Scientist: The target is a DNA-binding protein from Actinomycetota: MAGPPRFLTLTDVAETLNTSSAQVYALVRRGELPAIKLGGRGQWRVEAEKLEEYIAGLYRATEEYVERHPFVDTETPDQPVVDEPEQAGEAG

The starting binder is a nanobody: QVQLQESGGGLVQAGGSLRLSCAASGSGATVGFVTWYRQAPGKQREWVATMLTSGKTYYASSVEGRFTLSRDNAKNTVYLQMNSLKPEDTAVYYCNLLQDAKHYWGQGTQVTVSS

Backbone model:
């Protein structure tokens, strides 16, 4: 390899976002995460800088949401808050 | 206001080892996508190694098999273990963090390998 990797696979993106490749594929197909499609068999690639722009956008959107929806101590999270396991024993 | 600090450089004999550290600090700083470069006097900056946020690693052919990247998320630090050092590895080593579509650079750490 002659330089830093410029393009990431959807698996690389999924690991970065700590989510499934299926969810990343949906982001790409909806046009929310810019990507390129290689060849007729649908190999997808995401430029590392576009992924970082996408993440920055999520931080901004979250800040806006938090400002519009102030936290109240009695509210229930949209989904369970779970500490991320550090071991490889989780089925995935 | 992400800040990076390299450390661990020094003088070592050929065949020796050093471990460089790239520690990130500042609000929101996370060592995810980290790249090491090096620059010897009078030469162009050279890519050395990259670690993706996933932990997947890539190495320049000149260092593959001798250099190893690792990460300690609790310390927000990426390490470059450099084994079997050669005089041609002598350079200032820089780490670069790609975060939020921005590149952050450290000030560099000097590695000198004597013959």
């Amino acid at each position: 390899m002659a330089g830093p990797p410029r393009f990431l696979t959807l698996t690389d993106v999924a690991e970065t976002l700590n989510t499934s490749s299926a969810q990343v594929y949906a982001l790409v197909r909806r046009g929310e995460l810019p990507a390129i499609k290689l060849g007729g068999r649908g190999q997808w690639r995401v430029e590392a800088e576009k992924l970082e722009e996408y993440i920055a956008g999520l931080y901004r959107a979250t800040e806006e949401y938090v400002e519009r929806h102030p936290f109240v101590d009695t509210e229930t999270p949209d989904q369970p808050v779970v500490d991320e396991p550090e071991q490889a024993g989780e089925a995935g | 206001q992400v800040q990076l600090q390299e450390s661990g450089g020094g003088l070592v004999q050929a065949g020796g080892s050093l471990r460089l550290s790239c520690a990130a600090s500042g609000s929101g700083a996370t060592v995810g996508f980290v790249t090491w470069y090096r620059q010897a006097p009078g030469k162009q900056r050279e890519w050395v190694a990259t670690m993706l946020t996933s932990g997947k690693t890539y190495y320049a052919s000149s260092v593959e098999g001798r250099f190893t990247l690792s990460r300690d998320n609790a310390k927000n630090t990426v390490y470059l273990q450099m084994n079997s050092l050669k005089p041609e590895d002598t350079a200032v080593y820089y780490c670069n963090l790609l975060q939020d579509a921005k590149h952050y650079w450290g000030q560099g750490t000097q590695v000198t390998v004597s013959s």

Where is the site?

Colleague: On the target, it spans loop residues M1 to P5, L8 and T9, and helical residues D12, E15, T16, A48, E49, E52, E53, I55, A56 and Y59. Numbering is sequential along each chain, with no antibody scheme. Every structure and binding verdict here is computed rather than measured. The starting nanobody has no reliable pose, so we cannot say what its residues touch.

Scientist: The first trial puts T53S and K56A in the binder's CDR2. Is binding predicted to improve over the start?

Colleague: No, it is predicted to decline. Both side chains shrink and a positive charge goes, but with no dependable pose, the cause is unclear.

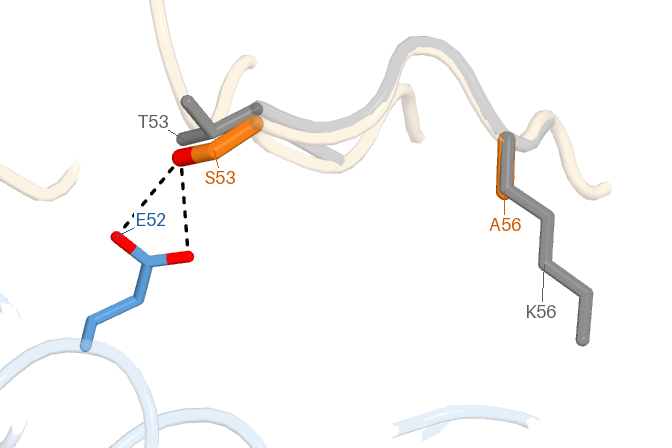
T53S and K56A near target E52, with the old binder laid onto the new pose; in close-ups, old side chains are gray, new ones orange and target residues blue. Only one of the repeated predictions is pictured each time, with dashes for its possible hydrogen bonds; the discussion ignores those that don't recur across predictions.

Scientist: Is L98K, in CDR3, favourable or unfavourable in the model?

Colleague: Unfavourable. A lysine might seem suited to so acidic a site, but the binder still finds no settled position.

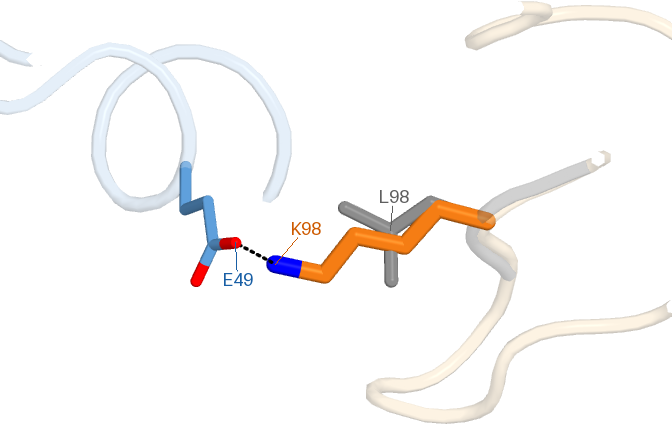
L98K near target E49, with the old binder laid onto the new pose.

Scientist: Is Y59A in the binder's CDR2, with L98V in CDR3, a predicted upgrade?

Colleague: No, a downgrade. Both mutations remove hydrophobic surface, but there are no trustworthy contacts to show whether that matters.

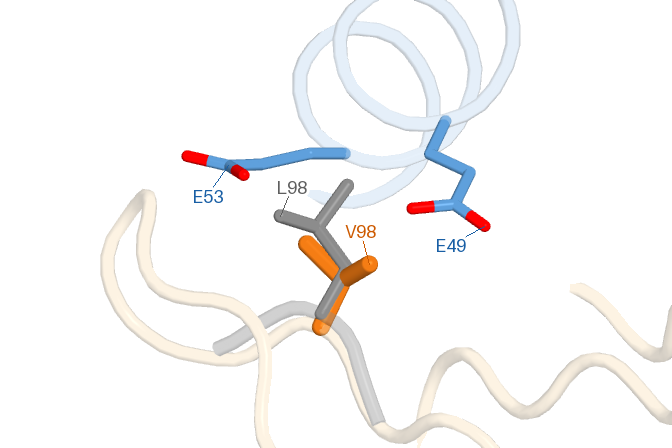
L98V near target E49 and E53, with the old binder laid onto the new pose.

Scientist: Would F33I with T35S, both in CDR1, be a gain or a loss for predicted binding?

Colleague: Seemingly a wash. Giving up a ring and a methyl group leaves the pose uncertain, and the starting design stays.

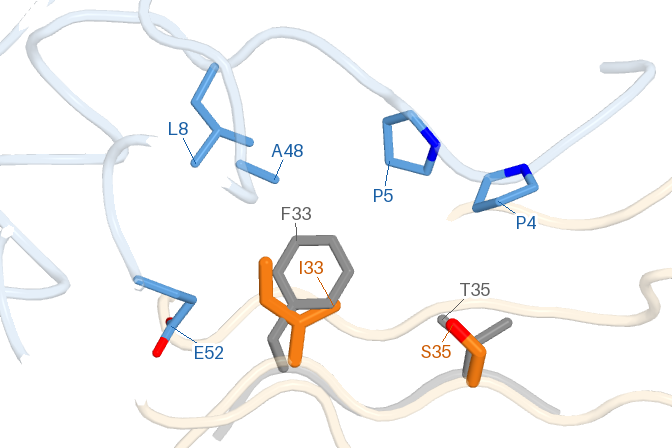
F33I and T35S with target P4, P5, L8, A48 and E52.

Scientist: Does Y58F in CDR2, with L98H in CDR3, improve modelled binding?

Colleague: No, it makes it worse, again without a credible pose. Every trial replacing the binder's L98 has lost ground, though only L98K tests that position alone.

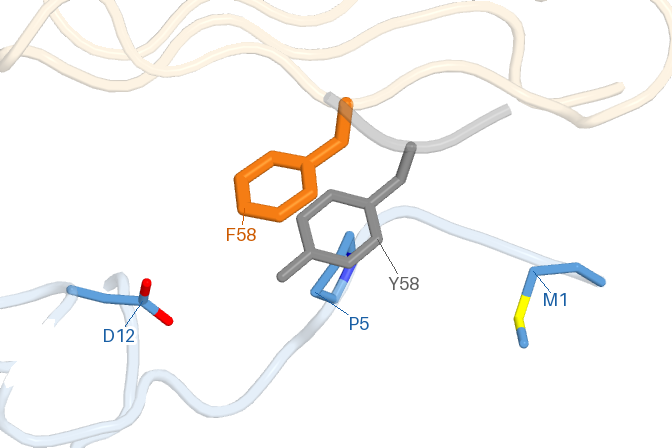
Y58F with target M1, P5 and D12.

Scientist: Compared with the best design so far, does S54Y in CDR2 have improved predicted binding?

Colleague: No, it declines. A large ring replaces a small polar group, but the placement is too doubtful to blame a clash.

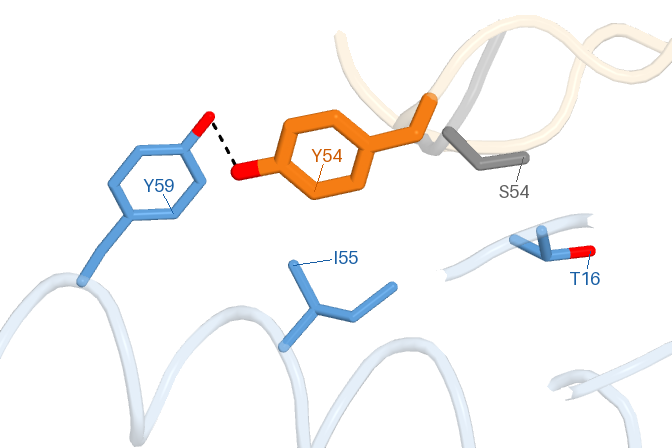
S54Y near target T16, I55 and Y59, with the old binder laid onto the new pose.

Scientist: How does the model rate S54D in CDR2 with H103Y in CDR3?

Colleague: Unfavourable. An added acid could be unwelcome on this acidic surface, but that is a guess, with the mutations combined and the pose unresolved.

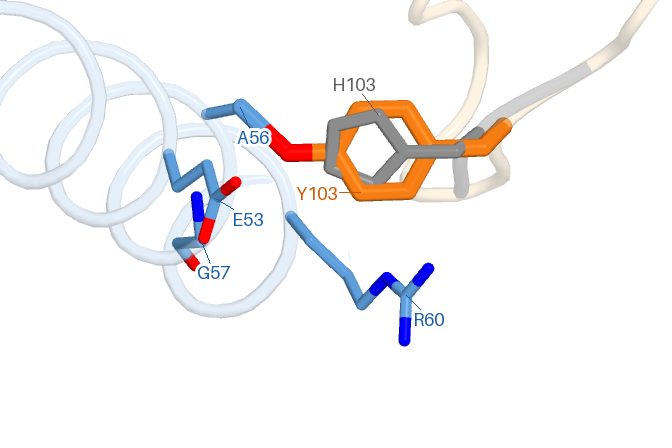
H103Y near target E53, A56, G57 and R60, with the old binder laid onto the new pose.

Scientist: Are T53F and S54T, neighbours in CDR2, an expected upgrade?

Colleague: No, a downgrade. The extra bulk brings no convincing pose, so contacts offer no explanation.

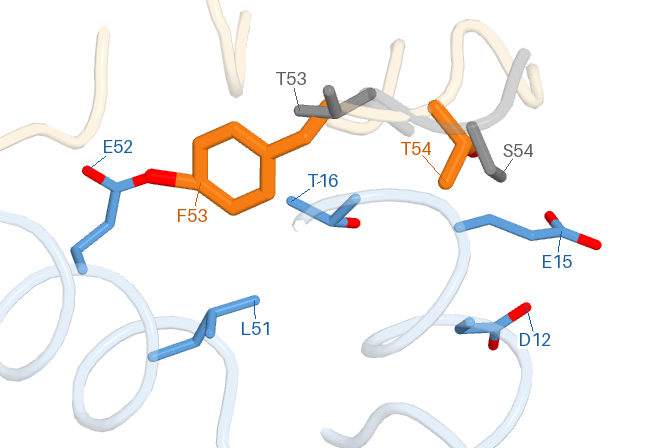
T53F and S54T with target D12, E15, T16, L51 and E52.

Scientist: What about F33I in CDR1 with T53V in CDR2: a predicted gain or loss?

Colleague: Seemingly a loss, with the pose still undefined. F33I also appears in the neutral trial, which casts some suspicion on valine replacing the hydroxyl-bearing threonine, without proving it.

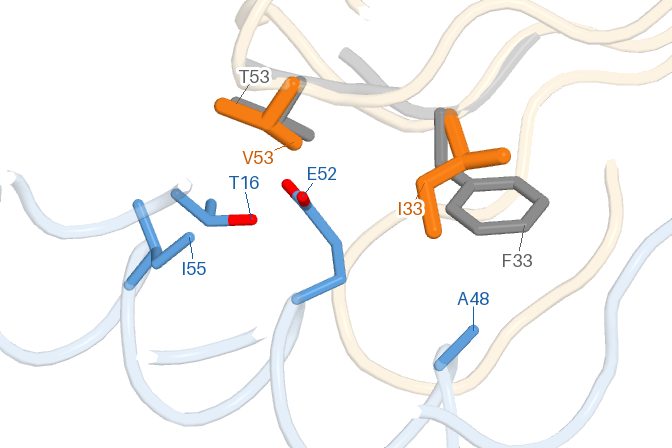
F33I and T53V near target T16, A48, E52 and I55, with the old binder laid onto the new pose.

Scientist: Does T53H with S54A, both in CDR2, improve predicted binding?

Colleague: Yes, and there is now a credible pose. The binder's H53 rests against target T16 and hydrogen-bonds to target E52, while its A54 sits against target E15. Histidine offers both a ring for packing and a hydrogen-bond donor, which may explain why it suits this spot, though neither mutation can take sole credit. This becomes the best design so far.

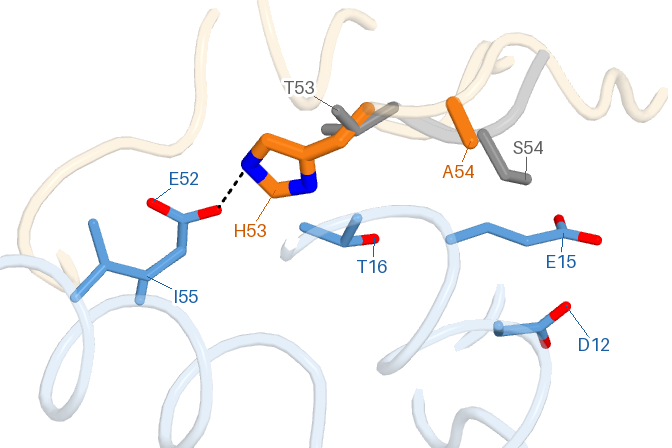
T53H and S54A with target D12, E15, T16, E52 and I55.

Scientist: Next come L52Y and A54R in CDR2. The binder's L52 lies against target L8, and its A54 against target E15. Is modelled binding improved?

Colleague: No, it declines sharply, and the pose becomes unreliable. Arginine near a glutamate sounds attractive, but both replacements are larger, and one or both may crowd the interface.

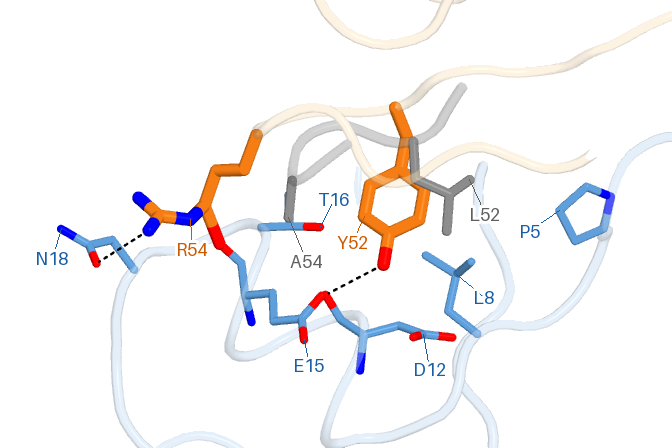
L52Y and A54R with target P5, L8, D12, E15, T16 and N18.

Scientist: Also in CDR2, T50 contacts target P5, and H53 contacts target T16 and E52. Is T50K with H53N favourable in the prediction?

Colleague: Strongly unfavourable, with no dependable pose left. Lysine may be too long and charged to sit against a proline, or asparagine may be a poor substitute for the histidine ring. This trial cannot separate the two.

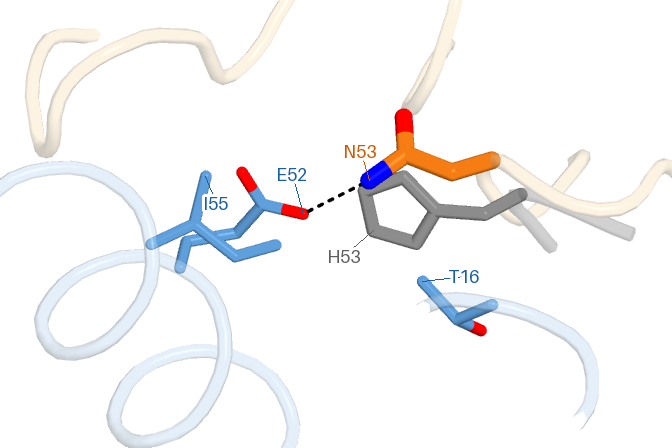
H53N with target T16, E52 and I55.

Scientist: D100 in CDR3 only grazes target E52 and A56. Is D100R a predicted upgrade?

Colleague: Yes, it's an upgrade. R100 makes a backbone hydrogen bond to target E52 and lies against target A56 and Y59. The likely benefits are a longer side chain that reaches along the helix and the removal of a negative charge near a glutamate, although no salt bridge appears. D100R joins T53H and S54A in the best design so far.

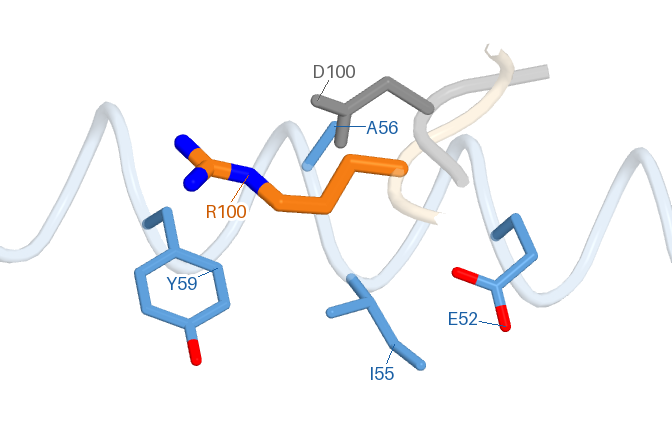
D100R with target E52, I55, A56 and Y59.

Scientist: T35 in CDR1 just brushes target P4. Would T35W be a gain or a loss in the model?

Colleague: Seemingly a heavy loss, and the binder no longer docks convincingly. A light contact need not mean spare room, and tryptophan is probably too large here.

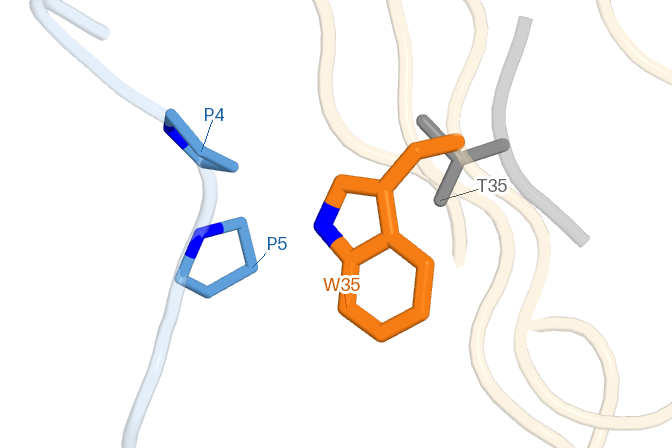
T35W with target P4 and P5.

Scientist: Does T35E, replacing that same threonine beside target P4, improve predicted binding?

Colleague: No, it makes it worse. E35 only skims target P4 and P5, which offer its charge no partner. Elsewhere, the binder's Y59 backbone and S61 gain hydrogen bonds to the backbone of target M1, but these do not compensate. Both replacements suggest that position 35 prefers something small and uncharged.

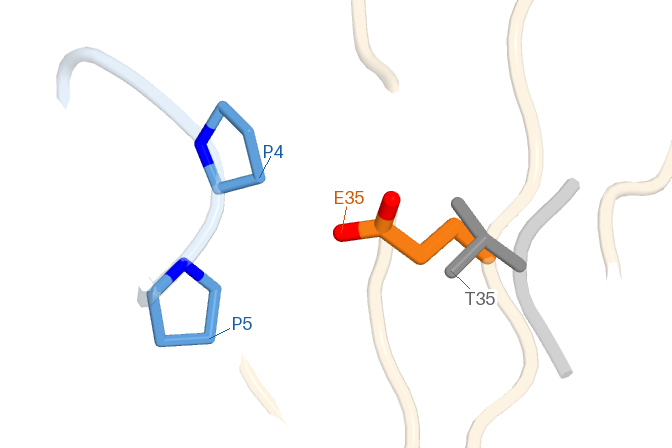
T35E with target P4 and P5.

Scientist: F33 in CDR1 rests on target A48, and L52 in CDR2 on target L8 and D12. With F33Y and L52I, is predicted binding improved over the best design so far?

Colleague: Yes, greatly. Y33 keeps the contact with target A48 and adds a hydrogen bond to the backbone of target P5. I52 retains the leucine's partners, and the binder's K56 now meets target D12. The new hydroxyl plausibly anchors the target's loop, but isoleucine's different branching may help too, and neither is tested alone. Both mutations are carried forward.

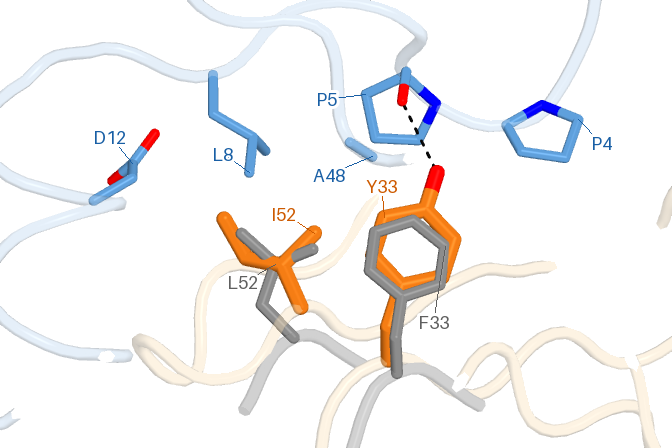
L52I and F33Y with target P4, P5, L8, D12 and A48.

Scientist: Q99 in CDR3 makes only slight contact with target E52. Is Q99F expected to be favourable or unfavourable?

Colleague: Unfavourable. F99 has equally little contact with that glutamate, although the binder's A101 now leans on it. Presumably the hydrophobic ring finds little to bury itself against.

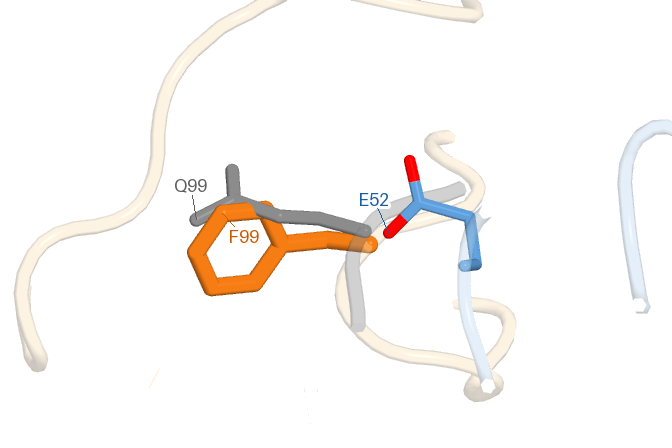
Q99F with target E52.

Scientist: Y58 in CDR2 covers target M1 and P5. R100 in CDR3 has its backbone bond to target E52 and lies along target A56 and Y59. Is Y58K with R100N a predicted upgrade?

Colleague: No, a large downgrade. K58 still touches the same residues, and N100 keeps the backbone bond but loses the packing on target A56 and Y59. The binder's W47 also loses target M1. Its H53 regains a hydrogen bond to target E52 that had lapsed, to little avail. Poorer packing at both places probably contributes, though the blame cannot be divided.

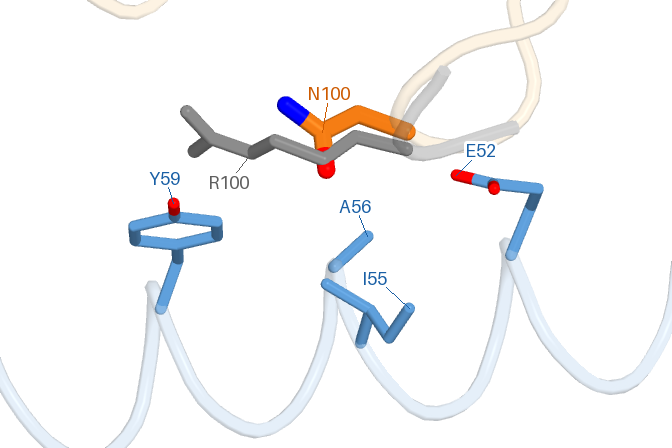
R100N with target E52, I55, A56 and Y59.

Scientist: Which design comes out best overall?

Colleague: The one with F33Y, L52I, T53H, S54A and D100R. It has a confident modelled interface and is predicted to bind far better than the start: QVQLQESGGGLVQAGGSLRLSCAASGSGATVGYVTWYRQAPGKQREWVATMIHAGKTYYASSVEGRFTLSRDNAKNTVYLQMNSLKPEDTAVYYCNLLQRAKHYWGQGTQVTVSS

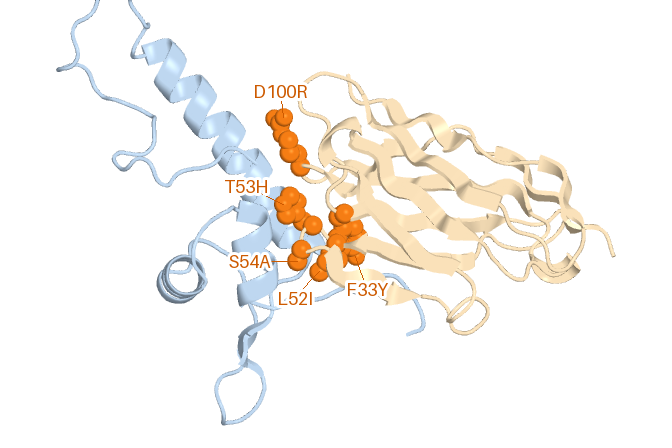
The final complex, with the target pale blue, the binder pale orange and side chains that differ from the start as orange spheres.

Scientist: So what does this target want from a binder?

Colleague: The predictions favor aromatic cover for the target's N-terminal loop. The binder's framework W47 lies over target M1 to P4, and its Y58 over target M1 and P5, with a compact T50 against the prolines. A tyrosine at binder position 33 bridges the loop and a helix, bonding to the target's P5 backbone while resting on its A48.

In CDR2, they favor a medium-sized aliphatic residue at 52 against target L8 and D12, histidine at 53 against target T16, and a small residue at 54 beside target E15. The binder's K56 forms a salt bridge with target D12.

In CDR3, they favor L98 against target A48, E49 and E52, and a long side chain such as arginine at 100, reaching target A56 and Y59. The binder's A101 rests on target E53, and its H103 hydrogen-bonds to target E49.

The predictions argue against bulk or an acid at binder position 35, phenylalanine at 99 and, more tentatively, enlarging 52 and 54 together. They also discourage adding positive charge merely because the site is acidic: lysine at 50, 58 or 98 and arginine at 54 all appear in losing trials, albeit mostly alongside other mutations. The arginine they do favor also packs against the target.